Q: A lysine between two prolines, a few residues from each, marks this site on the Imm33 domain-containing immunity protein from Clostridium sp. The binder is a nanobody, and both chains are numbered sequentially.

Target: MKKLKLKGEDIKPLLEWDGPSGCIATDKITVEGFKIGYMYREKPNPKYPDSGWRFFQGEESDEYIKDVKNSGIYDLNTICNYDPSIIPLLKSPYGVCYYRDKMGTFRGEKLK

Starting nanobody: QVQLVESGGGLVQAGGSLRLSCAASGANAGMALTTWFRQAPGKEREFVAAVNWDEGSTTYLPSVKGRFTISRDNAKNTVYLQMSSLKPEDTAVYYCGGLPDDSDPDLLWEFYWGQGTQVTVSS

How do they meet?

A: CDR1 and CDR2 surround that lysine, the target's Lys91, and its neighbors. Framework residues cover target Pro13 to Glu16, and CDR3 runs along the target strand from Arg107 to Lys110. All structures and outcomes here are computed, not measured.

Q: Good or bad for binding: T35D, N52H and D54E?

A: Very bad, by prediction, with no reliable pose. Binder Thr35 and Asn52 normally hydrogen-bond to the target backbone at Pro88 and Lys91, while Asp54 only grazes target Pro93. Added charge or bulk may spoil those bonds.

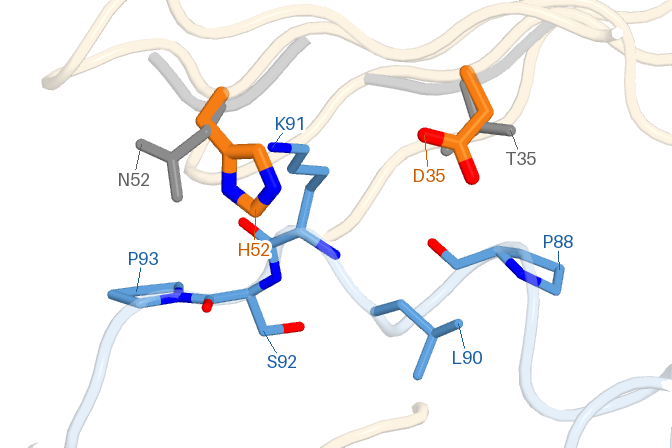
N52H and T35D overlaid on the earlier pose, with old side chains gray, new ones orange, and target residues including Pro88 and Lys91 blue. Dashes in these pictures mark polar contacts in a single prediction; some don't hold up in repeat predictions, and the text doesn't count them.

Q: Tighter, looser or the same with L107G and E110R?

A: Much looser in the model, and the pose is uncertain. Binder Leu107 has no lasting contact, but Glu110 forms a salt bridge with target Arg107. Reversing that charge probably brings repulsion.

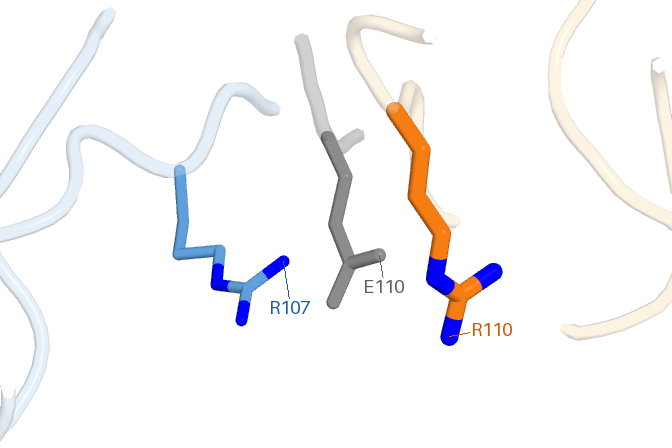
E110R beside target Arg107.

Q: What is the expected effect of A32M and E110Q?

A: They are expected to diminish binding greatly, leaving no clear pose. Binder Ala32 rests on target Pro93, where methionine needs more room. Glutamine keeps the shape of binder Glu110 but lacks the charge for its salt bridge.

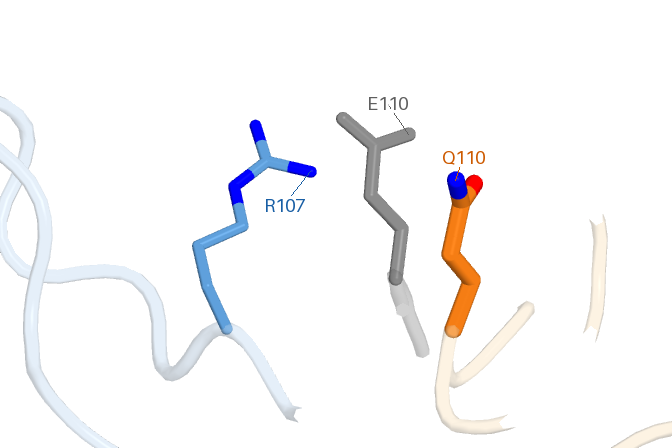
E110Q beside target Arg107.

Q: How do D102E and W109N compare with the running best?

A: They probably underperform it, and the model cannot place the mutant. Binder Asp102 pairs with target Lys110, and Trp109 lies against target Val96 and Gly108, with a backbone bond to the glycine. Polar asparagine may cover that patch poorly.

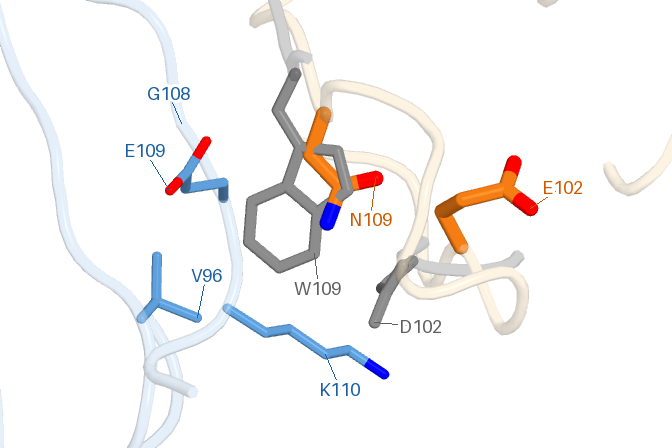
W109N and D102E near target Val96, Gly108 and Lys110.

Q: Up, down or flat for L99Y and L107F?

A: Predicted far down, without a trustworthy pose. Binder Leu99 merely brushes target Ser92 and Tyr98, and Leu107 has no regular partner. Such sparse contacts don't explain the loss, though rings might crowd CDR3.

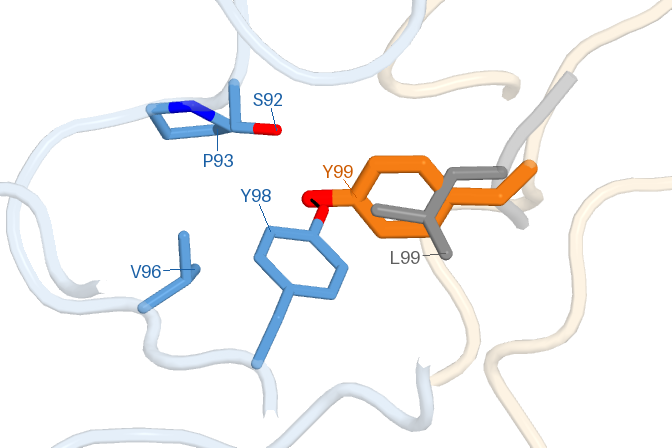
L99Y near target Ser92 and Tyr98.

Q: What are N52V and S57R likely to do to binding?

A: Likely diminish it sharply, with no settled pose. Valine cannot make binder Asn52's side-chain hydrogen bond. Binder Ser57 skims target Lys91, so arginine there may bring like charges together.

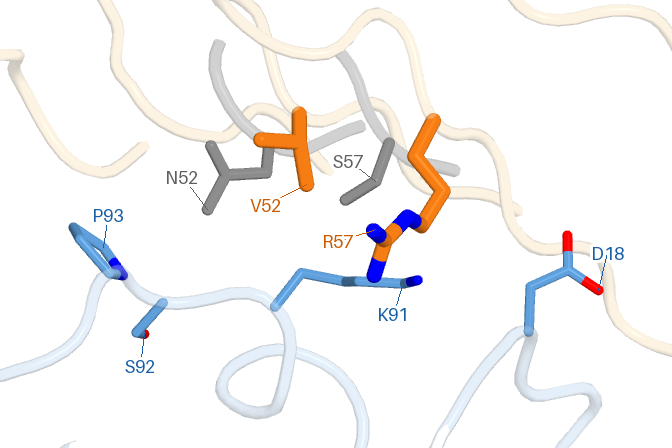
S57R and N52V around target Lys91.

Q: Good or bad: L33T, N52S and L108K?

A: Very bad in the model, which cannot dock it reliably. Binder Leu33 and Asn52 both press on target Lys91, and shorter replacements may fail to reach it. Binder Leu108 grazes target Arg107, a questionable neighbor for lysine.

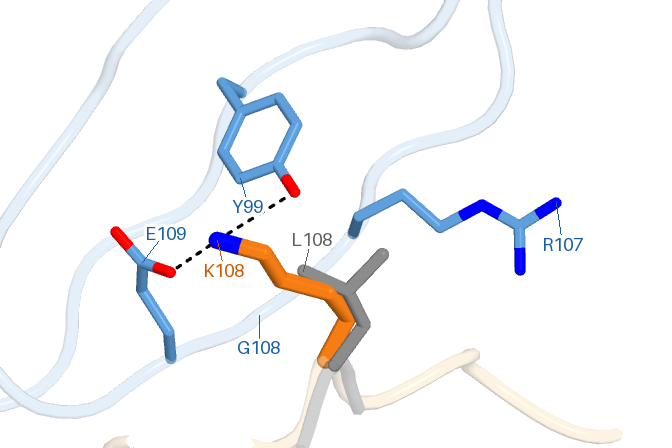
L108K near target Tyr99, Arg107 and Glu109.

Q: What is the verdict on N52R, W109L and E110K?

A: Much looser, as predicted, with an uncertain pose. New positive charges replace the binder's partners for target Lys91 and Arg107, and may repel both. Any effect of the smaller binder Leu109 beside target Gly108 cannot be separated from theirs.

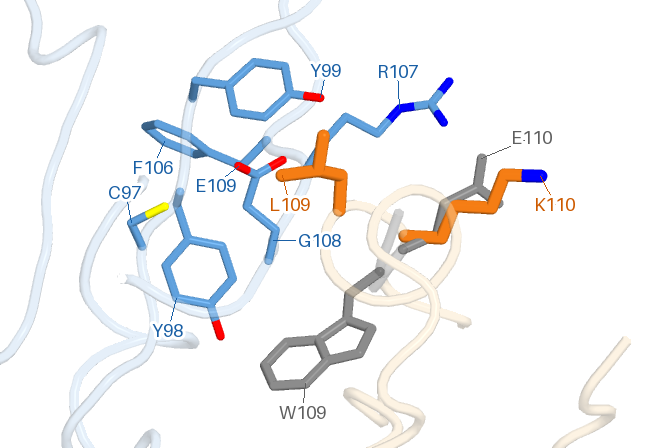
W109L and E110K overlaid on the earlier pose, near target Arg107 and Gly108.

Q: What should I expect from N52V, D102E and E110Y?

A: A large predicted drop in binding, and no dependable pose. The binder gives up the side chains that bond to target Lys91 and Arg107, and lengthens the acid facing target Lys110.

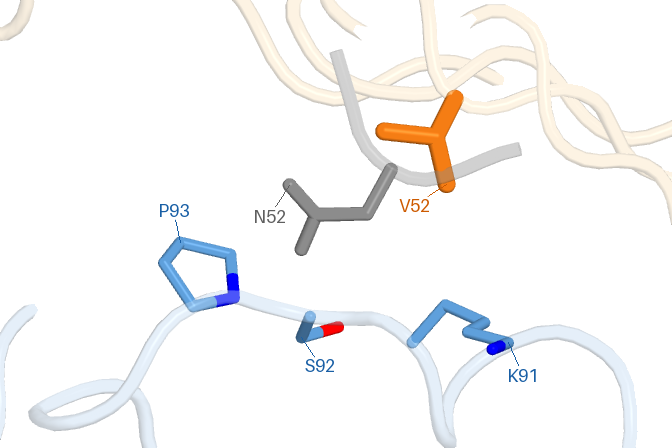
N52V near target Lys91, Ser92 and Pro93.

Q: How do A32L, W109F and F111M compare with the running best?

A: They probably outperform it, and this mutant takes its place. Binder Leu32 stays on target Pro93, offering more nonpolar surface. Phe109 keeps tryptophan's contacts and adds target Glu109, while Met111 touches target Leu89 more lightly than phenylalanine does. No single mutation can take the credit.

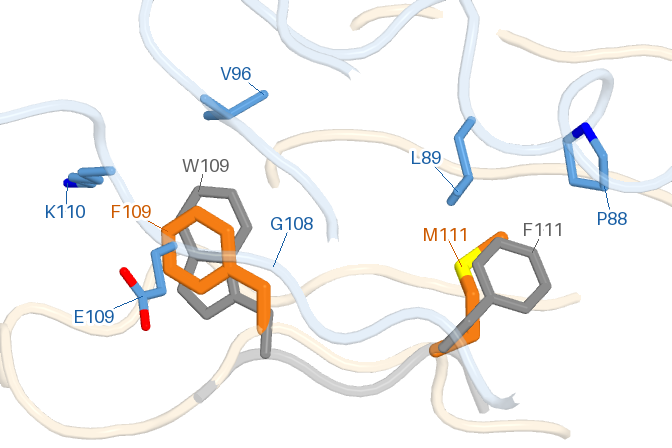
W109F and F111M near target Leu89, Val96 and Gly108.

Q: Up, down or flat for L33Y and N52E?

A: Far down by prediction, with no clear pose. Binder Leu33 now sits against target Leu89 and Lys91, where tyrosine may be too bulky. Glutamate lacks the amide with which binder Asn52 can donate a hydrogen bond to the target backbone.

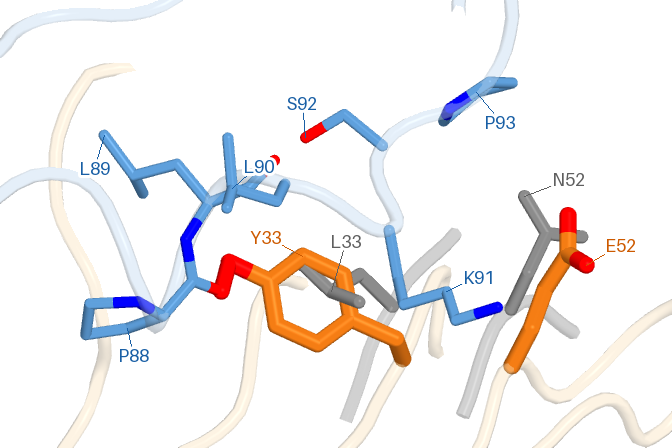
L33Y and N52E near target Leu89 and Lys91.

Q: What are L107V and L108T likely to do?

A: Likely enhance binding, so both join the running best. Binder position 107 still makes no lasting contact, and position 108 shifts from target Arg107 to Glu109. A small polar threonine may suit this charged strand, though the contacts explain little.

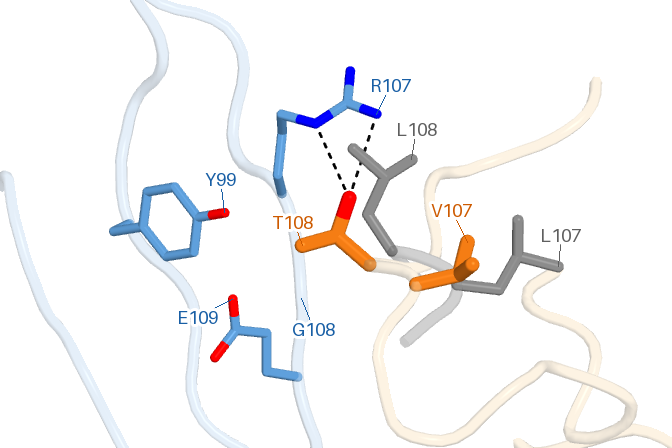
L108T and L107V near target Arg107 and Glu109.

Q: Good or bad: E55D and F109L?

A: Very good, by prediction, and both carry forward. Binder position 55 stays clear of the target. Leu109 keeps the backbone bond and its contact with target Gly108 and Glu109, but leaves target Val96, Tyr98 and Lys110. Binder Ala50 now reaches target Lys91, Asp54 meets target Pro93, and Thr108 moves to target Arg107. The smaller side chain may let the nanobody seat better, though Asp55 could contribute.

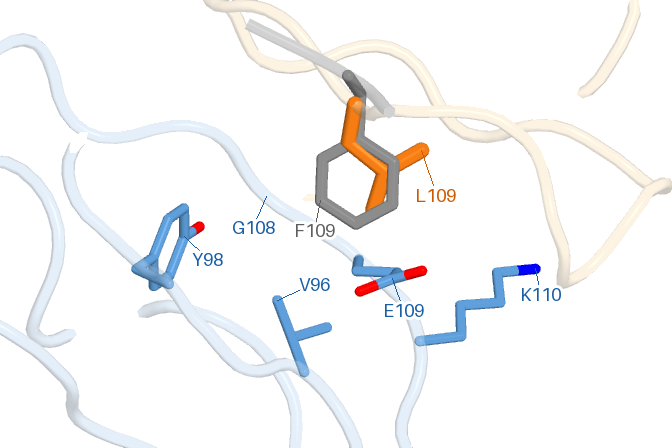
F109L near target Val96, Gly108 and Glu109.

Q: Tighter, looser or the same with L33S and D54Y?

A: Much looser in the model, with no reliable pose. Serine removes much of the binder's nonpolar surface against target Leu89 and Lys91. Tyrosine may crowd target Pro93, which binder Asp54 already touches.

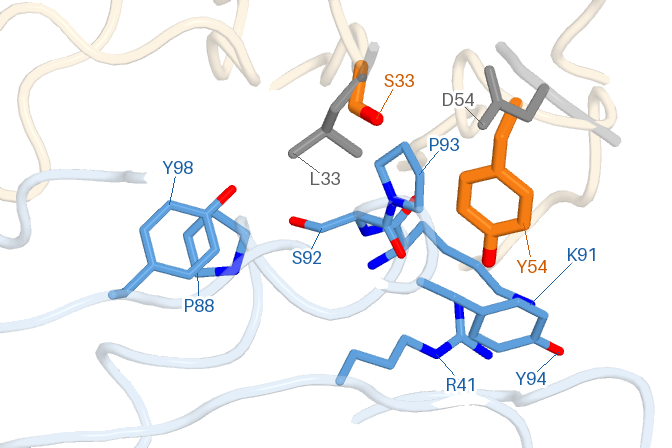
D54Y and L33S overlaid on the earlier pose, near target Lys91 and Pro93.

Q: What is the expected effect of L109F and M111F?

A: They are expected to diminish binding greatly. The binder's rings regain target Val96 and Leu89, and Thr108 touches target Glu109, but Asp54 loses target Pro93. Extra contact in CDR3 may come at the cost of fit elsewhere.

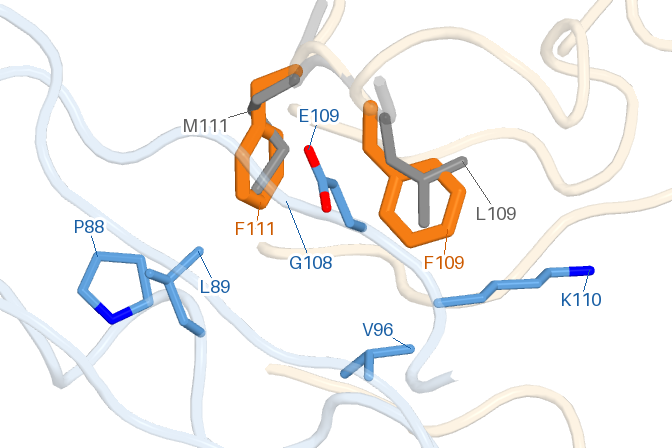
L109F and M111F near target Leu89, Val96 and Gly108.

Q: How do L32G and L109V compare with the running best?

A: They probably underperform it by a wide margin. Binder Gly32 hardly reaches target Pro93, and Val109 holds target Gly108 but loses Glu109. Binder Ala50 leaves target Lys91, and Asp102 loses its backbone hydrogen bond to target Lys110. Both replacements may be too small.

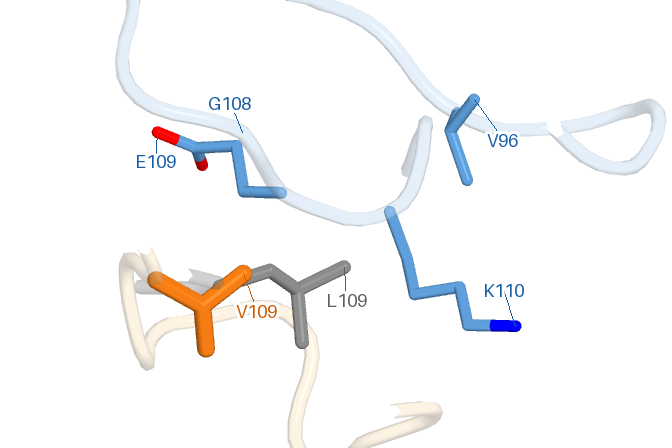
L109V near target Gly108 and Glu109.

Q: Up, down or flat for L32F and L109V?

A: Predicted far down. Binder Phe32 keeps target Pro93, but Val109 retains only the backbone bond. Binder Ala50, Asp54 and Thr59 lose their packing against target Lys91, Pro93 and Trp17, respectively. Valine fares poorly beside either a small or a large residue 32, suggesting it is too short.

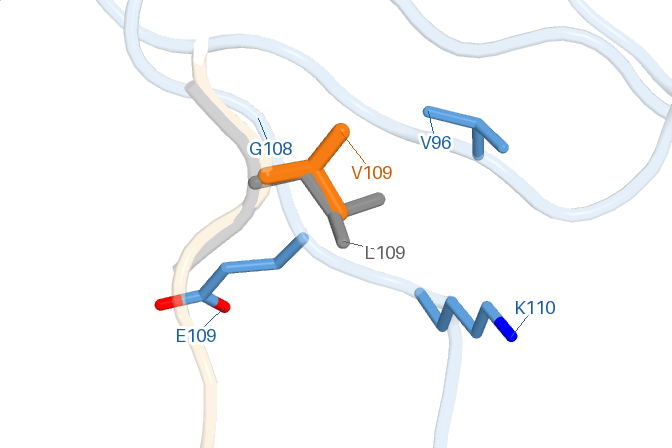
L109V near target Val96, Gly108 and Glu109.

Q: What are N52D and D101E likely to do?

A: Likely diminish binding sharply, leaving the pose uncertain. Aspartate matches binder Asn52 in size but normally cannot donate a hydrogen bond to target Lys91's backbone. Lengthening binder Asp101 may also disturb its salt bridge with target Lys110.

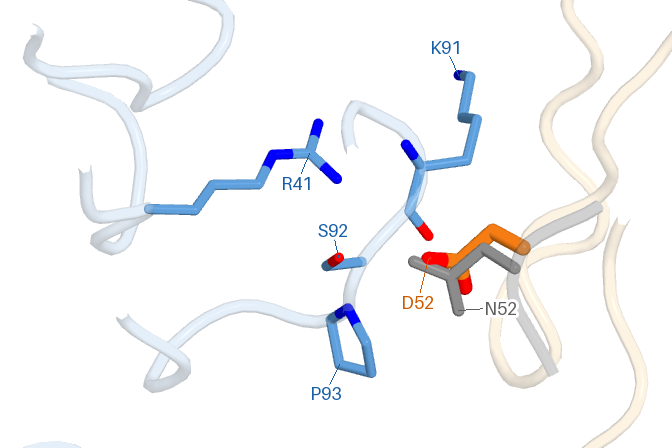
N52D overlaid on the earlier pose, near target Arg41 and Lys91.

Q: Good or bad: L32F and L33A?

A: Very bad, by prediction, with no dependable pose. A ring replaces the binder leucine on target Pro93, and alanine probably leaves a gap beside target Leu89 and Lys91.

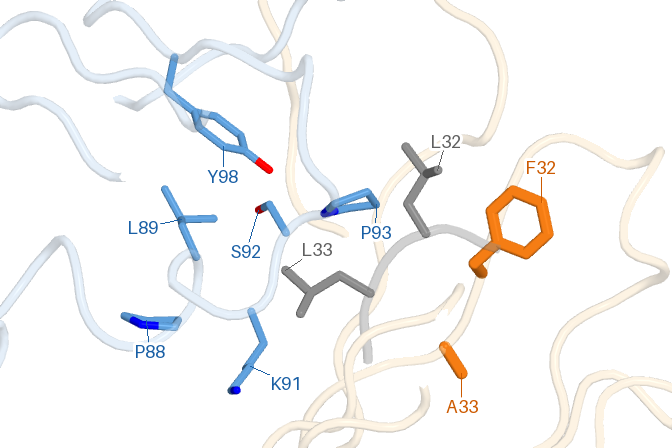
L33A and L32F overlaid on the earlier pose, near target Leu89, Lys91 and Pro93.

Q: Which design comes out best?

A: The one carrying A32L, E55D, L107V, L108T, W109L and F111M. It is predicted to bind far better than the start, and its modelled interface is confident.

Final nanobody: QVQLVESGGGLVQAGGSLRLSCAASGANAGMLLTTWFRQAPGKEREFVAAVNWDDGSTTYLPSVKGRFTISRDNAKNTVYLQMSSLKPEDTAVYYCGGLPDDSDPDVTLEMYWGQGTQVTVSS

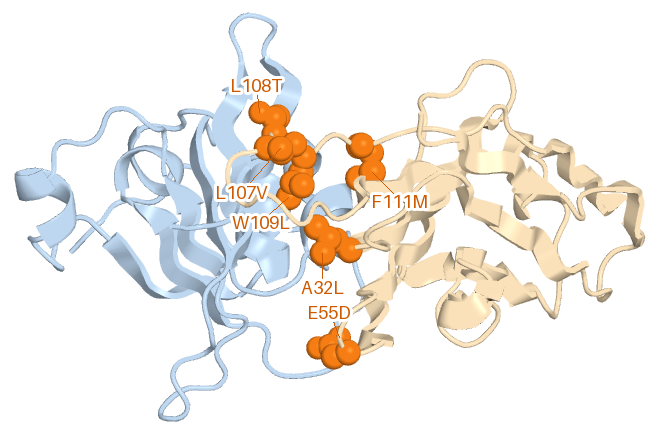
The final complex, with the target pale blue, the binder pale orange and the changed side chains as orange spheres.

Q: What does this target want from a binder?

A: Around target Leu89, Lys91 and Pro93, the predictions favor leucines at binder positions 32 and 33, and Asn52 bonding to the backbone. Binder Thr35, Phe37 and Phe47 cover target Ile87 and Pro88, while Thr59, Tyr60, Pro62 and Lys65 hold the target loop around Glu16.

Along the target strand, they favor binder Asp101 and Asp102 at Lys110, binder Glu110 at Arg107, and a medium nonpolar side chain, Leu109, with a backbone bond to target Gly108.

They disfavor replacing binder Leu33, Asn52 or Glu110, placing positive charge near target Lys91 or Arg107, and trading binder Leu109 for valine or a ring. Every mutant combines mutations, so each preference is an inference.